Student: A phenylalanine sits on one helix of our target, a HicA family toxin from a type II toxin-antitoxin system of Chloroflexota. The site runs from that helix across neighboring strands.

The target sequence is MPSKAEKLLEQMRNSKSNWKRADLDKLYQGFGFVISHGGSHDIVKHPGFPQLRATLPRHRELAKGYVEFAVKLIDRLLELQKESEG

The starting minibinder is HNGMKLSFREVPRFMNPMFEILDTLKEIKDFLRELGGKEAEKLIKKVEKIEDKVFDAMDVAIGMLKVQ

Predicted starting complex, target first:
């Protein structure tokens, strides 16, 4: 069965509108990213793949670019995980 | 506003140097915190202003990302 984060990823692939900061938190954390506070923005890092980084603003409203960036970054994570299996 | 969008390949080319800058700024702040004192505190505040400008630039780049 797909995880809650995998279902969320598919939903965000299909639509970039009407997502909140908390939705991106659930997405990133469900794929193993850690979110830390950093001044006006939070920093998103993956412990297994430190090159995978993002920022998140603190306010509730998110530009669609943050949703698109997150989807694409997790696509990169999944590609890297496949390569490490080979 | 609408005339310029960036592909996902272009955004990481901008963002990766910004993350490297943020890493260096954190190292500088950590050193200043170990030194302590009023002059170190003044410099920490200046570093934080630089961090805010870096985040502002990153926000602009994210806002320009082509959404599919």
């Amino acid at each position: 069965m797909p995880s809650k984060a995998e279902k969320l990823l598919e939903q965000m692939r299909n639509s970039k509108s009407n997502w909140k900061r908390a939705d991106l938190d659930k997405l990133y954390q469900g794929f193993g990213f850690v979110i830390s506070h950093g001044g006006s923005h939070d920093i998103v890092k993956h412990p297994g793949f430190p090159q995978l980084r993002a920022t998140l603003p603190r306010h509730r409203e998110l530009a669609k670019g943050y949703v698109e960036f997150a989807v694409k970054l997790i696509d990169r994570l999944l590609e890297l995980q496949k390569e490490s299996e080979g | 506003h609408n005339g310029m969008k960036l592909s996902f390949r272009e955004v990481p080319r901008f963002m990766n140097p910004m993350f490297e800058i943020l890493d260096t700024l954190k190292e500088i702040k950590d050193f200043l915190r170990e030194l302590g004192g009023k002059e170190a505190e003044k410099l920490i505040k200046k570093v934080e202003k630089i961090e805010d400008k870096v985040f502002d630039a990153m926000d602009v780049a994210i806002g320009m990302l082509k959404v599919q």

How does each candidate compare with the reference, the best design so far?

Tutor: The structures and binding effects here all come from prediction, not measurement. Changes are always in the binder, and the residues they touch belong to the target.

Student: Take V11A with M58E. The binder's Val11, in helix 1, touches the target's Phe69, and Met58, in helix 2, touches Thr55. Should this candidate bind worse than the reference?

Tutor: Yes, far worse by prediction. No reliable bound arrangement emerges, so its contacts are unknown. Shrinking one nonpolar side chain and charging another may undermine the interface.

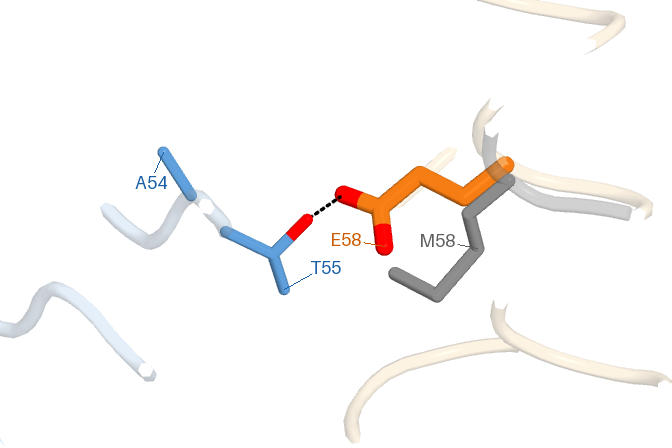
M58E near the target's Ala54 and Thr55, with the old side chain gray, the new one orange and target residues blue. Only one of the repeated predictions is pictured each time, with dashes for its possible hydrogen bonds; the text counts only contacts that most of the models share.

Student: Do F8Y, V67F and Q68M make a stronger partner? Phe8 lies against Phe69, Lys72 and Leu73. In the binder's tail, Val67 touches Lys16 and Lys64, and Gln68's backbone hydrogen-bonds to Lys16.

Tutor: No, a weaker one is predicted. Tyr8 keeps only Lys72, and neither new tail residue holds a steady contact. The binder's Arg9 also nears the target's Arg76, so repulsion may add to the loss.

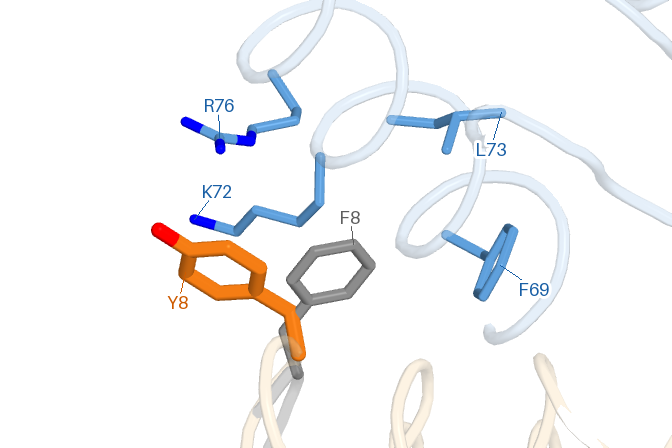
F8Y with the target's Phe69, Lys72, Leu73 and Arg76.

Student: Classify F8V, F55W and I62V. Phe8 is as before; in helix 2, Phe55 covers Gly38, His41, Ile43 and Thr55, and Ile62 meets Gly65, Tyr66 and Phe69.

Tutor: Strongly affinity-reducing, as modelled. Both valines lose Phe69, and Trp55 retains only His41 and Ile43. Uncovering the target's phenylalanine from both helices is plausibly costly.

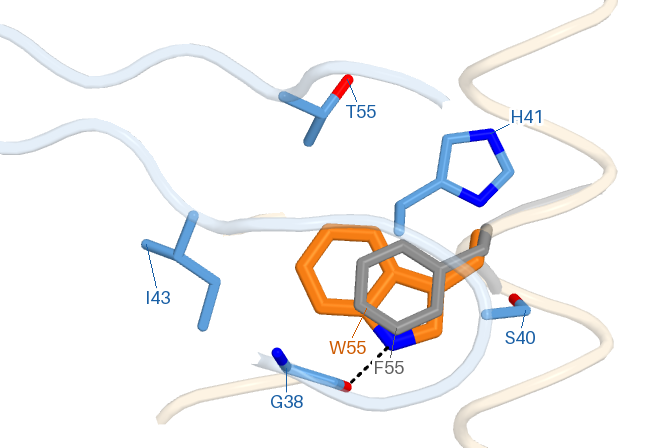
F55W with the target's His41, Ile43 and Thr55.

Student: True or false: D23N, F55Y and L65F would outperform the reference. Asp23 forms a salt bridge with Arg53, Phe55 rests on the strands, and Leu65 touches Glu68 and Phe69.

Tutor: False, the candidate is expected to underperform by far. Neutral Asn23 hardly reaches Arg53. Tyr55 hydrogen-bonds to Gly38's backbone but leaves Thr55, and although Phe65 adds Lys72, the tail loses Lys16 and Lys64. The new contacts apparently cannot repay those losses.

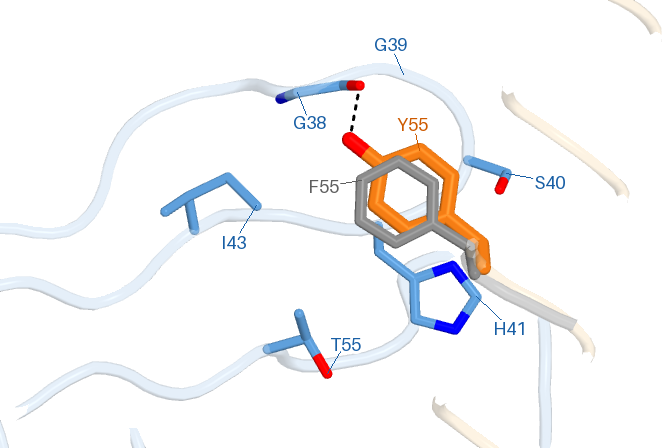
F55Y with the target's Gly38, His41, Ile43 and Thr55.

Student: Do F8A and P12L improve recognition? Phe8 touches Phe69, Lys72 and Leu73, while Pro12, a helical turn along, has no steady contact.

Tutor: Yes, predicted recognition improves greatly, and both changes enter the reference. Ala8 keeps only Lys72, but Leu12 reaches Phe69 and Arg76. Leucine may supply replacement packing, and removing proline may steady helix 1, since proline lacks a backbone hydrogen-bond donor.

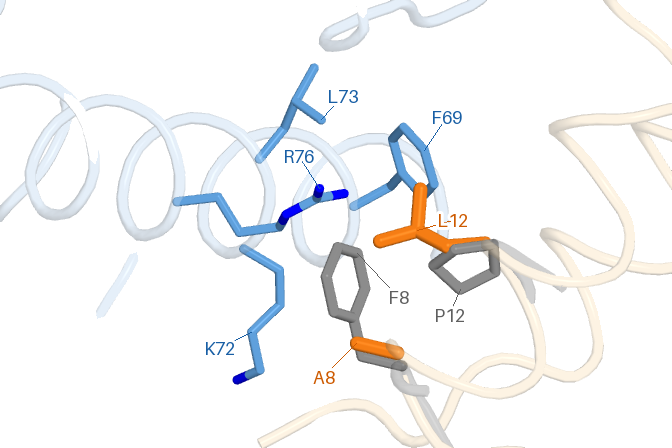
F8A and P12L with the target's Phe69, Lys72, Leu73 and Arg76.

Student: Should A8G with F55W bind worse? Ala8 touches Lys72, and Phe55 now sits on His41, Ile43 and Thr55.

Tutor: Yes, the prediction is worse. Gly8 only grazes Lys72, and Trp55 shifts toward Gly38 and Gly39, keeping His41 but leaving Ile43 and Thr55. Glycine may loosen the helix, and the larger ring seems to fit poorly.

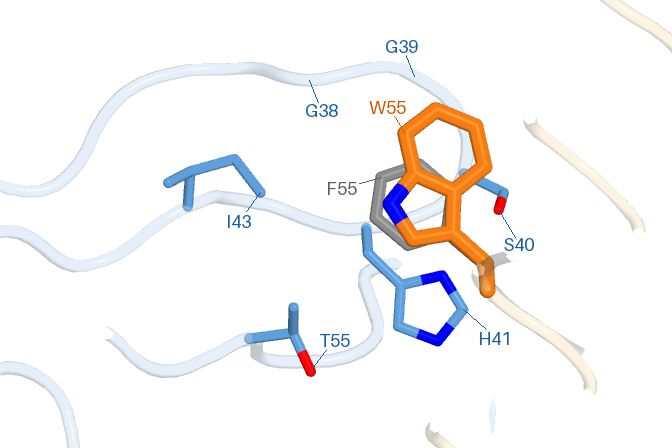
F55W with the target's Gly38, Gly39, His41, Ile43 and Thr55.

Student: Do L12M, F55Y and I62Q give a stronger partner? Leu12 touches Phe69 and Arg76, Phe55 the strands, and Ile62 Gly65, Tyr66 and Phe69.

Tutor: No, a weaker one, as computed. Met12 reaches Phe69, Lys72 and Leu73, and Tyr55 keeps its packing while bonding to Gly38's backbone. Gln62 hydrogen-bonds to Thr55 but loses Gly65 and Phe69, so a polar group in this nonpolar spot is my suspect.

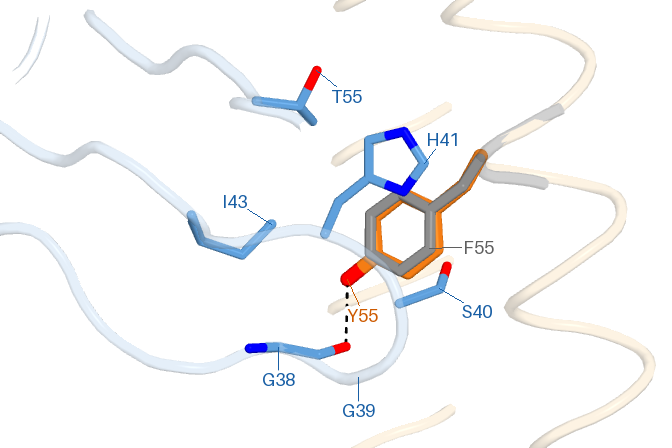
F55Y with the target's Gly38, His41, Ile43 and Thr55.

Student: Classify E20D with K66T. Glu20 only brushes Arg53, and Lys66 only brushes Glu68.

Tutor: Neutral by prediction, so the reference stays. Asp20 forms a salt bridge with Arg53, the binder's Asp23 gains one with Lys45, and Thr66 remains marginal. Exposed charge pairs may add little because water competes for them.

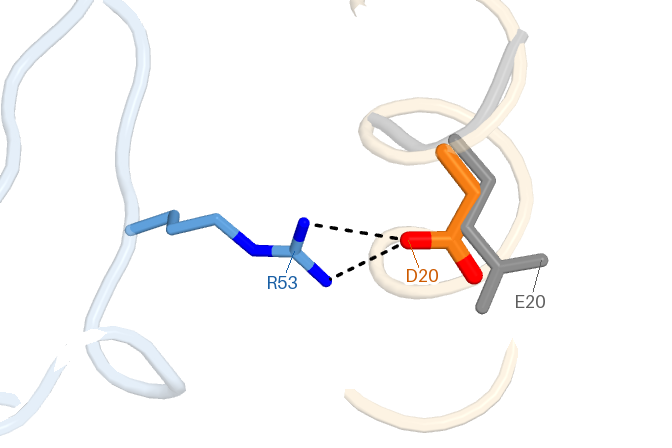
E20D with the target's Arg53.

Student: True or false: D56Y, V67D and Q68Y would outperform the reference. Asp56 has no steady contact, Val67 touches Lys16 and Lys64, and Gln68's backbone now bonds to the target's Glu68.

Tutor: False, it should underperform. Tyr56 finds no partner, and Asp67 and Tyr68 only skim the target. Valine may suit the lysines' hydrocarbon stems better than aspartate suits their charges.

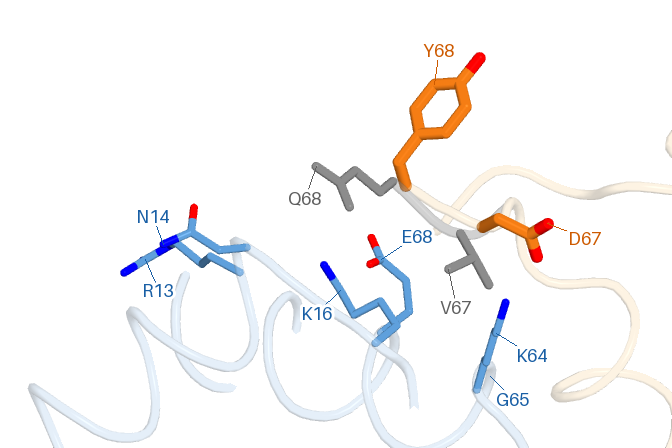
V67D and Q68Y with the target's Lys16, Lys64 and Glu68.

Student: Do F19Y, D59N and L65I improve recognition? Phe19 lies on Arg53, Ala54 and Thr55, Asp59 hydrogen-bonds to His41 and Tyr66, and Leu65 touches Glu68 and Phe69.

Tutor: No, modelled recognition worsens sharply. Tyr19 bonds to Arg53's backbone but loses Thr55, Asn59 loses His41, and Ile65 adds Gly65. The lost strand contacts probably outweigh the gains.

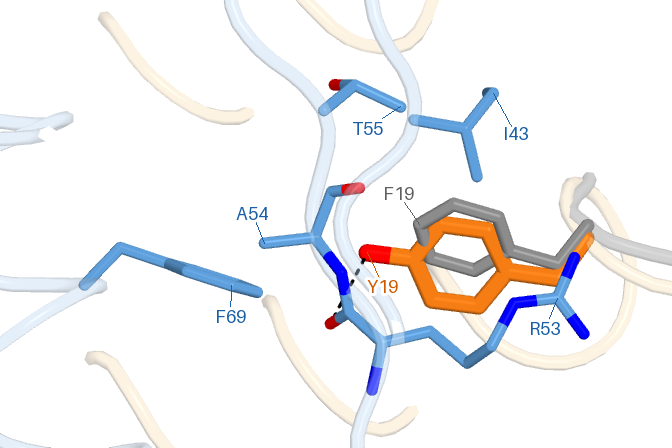
F19Y with the target's Arg53, Ala54 and Thr55.

Student: Should V11I, E20K and M58L bind worse? Val11 touches Phe69, Glu20 grazes Arg53, and Met58 touches Thr55.

Tutor: Yes, worse in the prediction. Ile11 and Lys20 have no steady contact, and Leu58 scarcely reaches Thr55. Shape seems to matter even between similar nonpolar residues, though a lysine near Arg53 could also hurt.

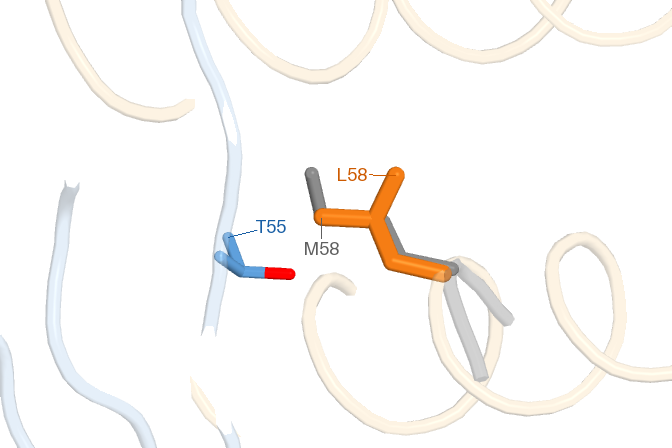
M58L with the target's Thr55.

Student: Does I62W with L65N give a stronger partner? Ile62 meets Gly65, Tyr66 and Phe69, and Leu65 meets Glu68 and Phe69.

Tutor: No, a far weaker one is predicted, with no trustworthy placement on the target. Tryptophan may be too bulky against that helix, while asparagine would remove nonpolar cover from Phe69.

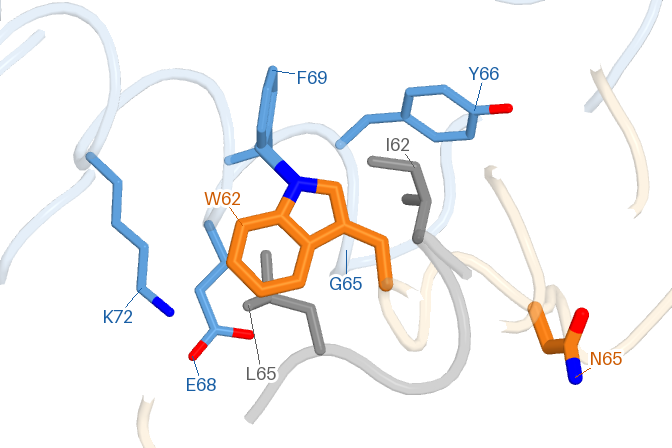
I62W and L65N with the target's Gly65, Tyr66, Glu68 and Phe69.

Student: Classify E20I, D59N and V67L. Glu20 grazes Arg53, Asp59 bonds to His41 and Tyr66, and Val67 touches Lys16 and Lys64.

Tutor: Affinity-reducing, as computed. Ile20 stays marginal, and Leu67 trades Lys16 for Glu68. Asn59 again keeps Tyr66 but loses His41, suggesting that bonding to both needs the carboxylate.

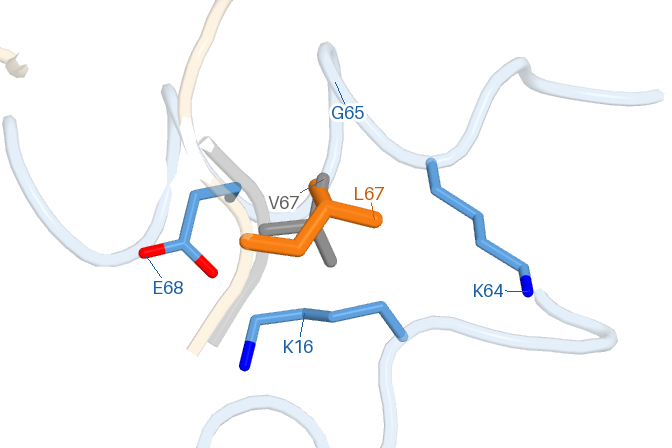
V67L with the target's Lys16, Lys64 and Glu68.

Student: True or false: D59H with V67Y would outperform the reference. Asp59 links His41 and Tyr66, and Val67 leans on Lys16 and Lys64.

Tutor: False, it is expected to underperform. His59 bonds to Tyr66 and touches Arg60 but loses His41. Tyr67 keeps both lysines and adds Glu68, yet the binder's Ile62 slips off Phe69. The larger side chains may disturb the fit.

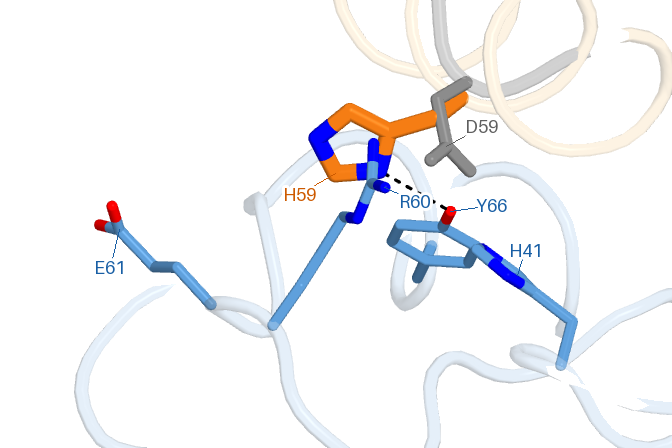
D59H with the target's His41, Arg60 and Tyr66.

Student: Do A8F, P17K and K66R improve recognition? Ala8 touches Lys72, Pro17 in helix 1 has no steady contact, and Lys66 brushes Glu68.

Tutor: Yes, predicted recognition improves, and all these changes are carried forward. Phe8 regains Phe69 and Leu73; elsewhere, the binder's Met15 reaches Phe69 and its Phe19 reaches Ile43. Lys17 and Arg66 contribute little direct contact. Restored aromatic packing is a plausible cause, though removing another proline may help.

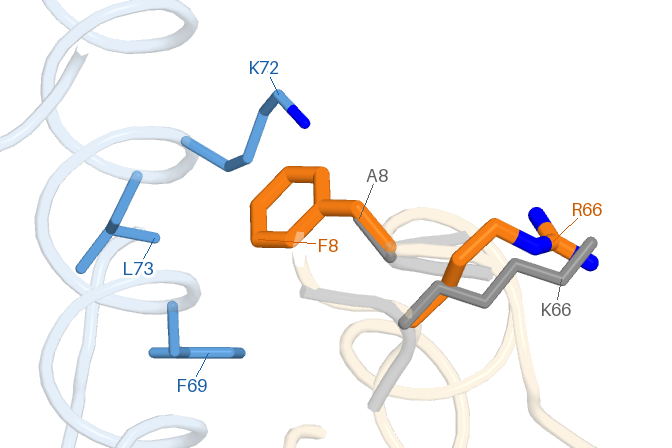
A8F and K66R with the target's Phe69, Lys72 and Leu73.

Student: Should F19Q with I62V bind worse? Phe19 now spans Ile43, Arg53, Ala54 and Thr55, and Ile62 touches Gly65, Tyr66 and Phe69.

Tutor: Yes, far worse as modelled. Gln19 bonds to Ala54's backbone but loses Thr55, Val62 misses Phe69, and the tail releases Lys16 and Lys64. Packing probably suffers on both the strands and the helix.

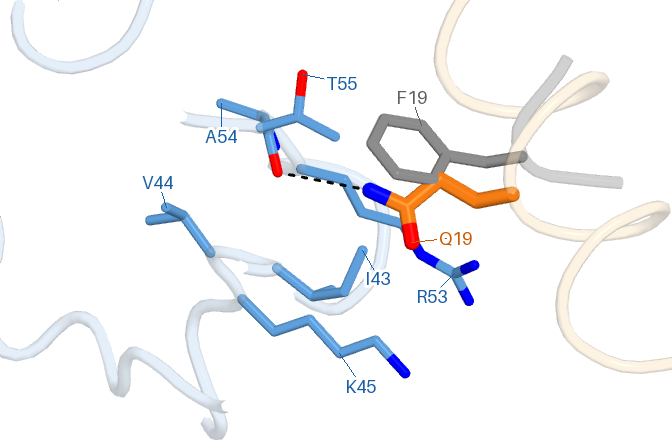
F19Q with the target's Ile43, Arg53, Ala54 and Thr55.

Student: Do L12S, K17P and I50L give a stronger partner? Leu12 touches Phe69, while Lys17 and Ile50 have no steady contact.

Tutor: No, an equivalent one is predicted, and the reference stays. Ser12 hardly meets Phe69, and Pro17 and Leu50 stay clear of the target. The binder's Asp52 gains a hydrogen bond to Ser40, but other contacts fade, so the tie is hard to explain. With Phe8 present, leucine at position 12 seems dispensable.

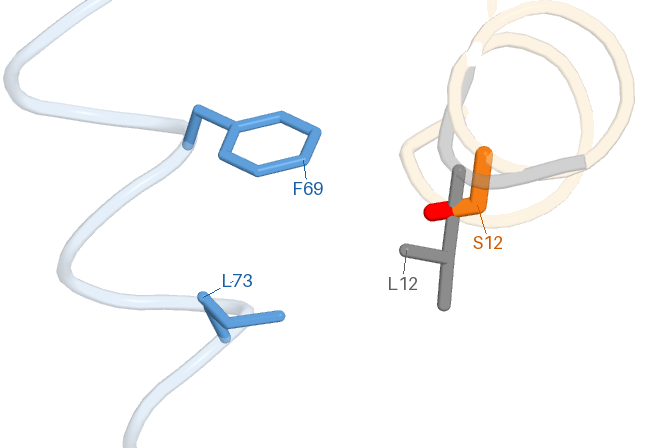
L12S with the target's Phe69 and Leu73.

Student: Classify I62V with L65F. Ile62 touches Gly65, Tyr66 and Phe69, and Leu65 touches Glu68 and Phe69.

Tutor: Strongly affinity-reducing by prediction. Phe65 keeps leucine's partners, but Val62 again misses Phe69, and the tail's backbone bond to Lys16 disappears. Valine looks too short, although it never appears as a lone change.

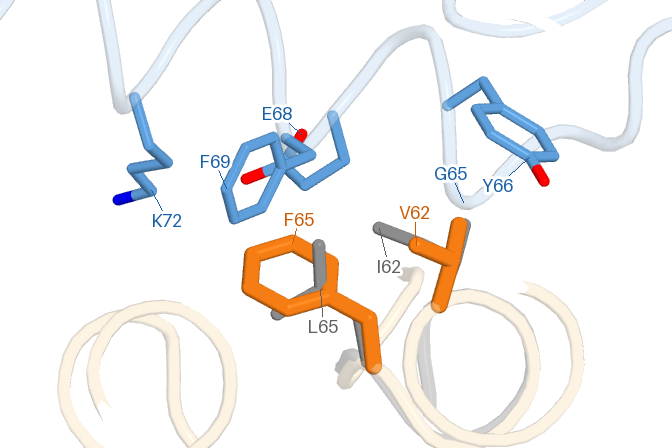
L65F and I62V with the target's Gly65, Tyr66, Glu68 and Phe69.

Student: Which design is best overall, and what does this target want?

Tutor: The best carries P12L, P17K and K66R, with Phe8 restored. It has a confidently modelled interface and is predicted to bind far better than the start.

Its sequence is HNGMKLSFREVLRFMNKMFEILDTLKEIKDFLRELGGKEAEKLIKKVEKIEDKVFDAMDVAIGMLRVQ

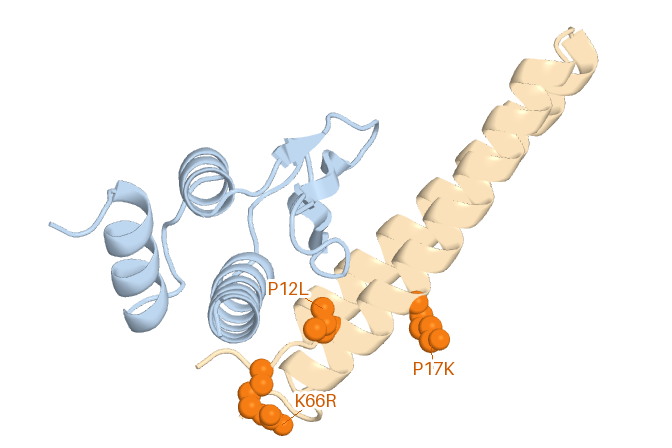
The final complex, with the target pale blue, the binder pale orange and side chains that differ from the start as orange spheres.

Tutor: Because changes come in groups, individual preferences remain inferences. The predictions favor nonpolar cover around the target's Phe69, supplied by the binder's Phe8, Val11, Leu12, Met15, Ile62 and Leu65. Position 12 can be smaller, but seems better without proline. Over the target's strands, they favor the binder's Phe19 and Phe55, with Met58 against Thr55.

For polar contacts, they favor aspartate at binder position 59, engaging the target's His41, Tyr66 and Arg60, and at position 23, facing Arg53. In the tail, compact Val67 suits Lys16 and Lys64, while Gln68 hydrogen-bonds to Lys16 and Lys72.

They disfavor shortening, enlarging or adding polarity to Ile62, replacing the phenylalanines on the strands, and trading close nonpolar packing for an extra hydrogen bond.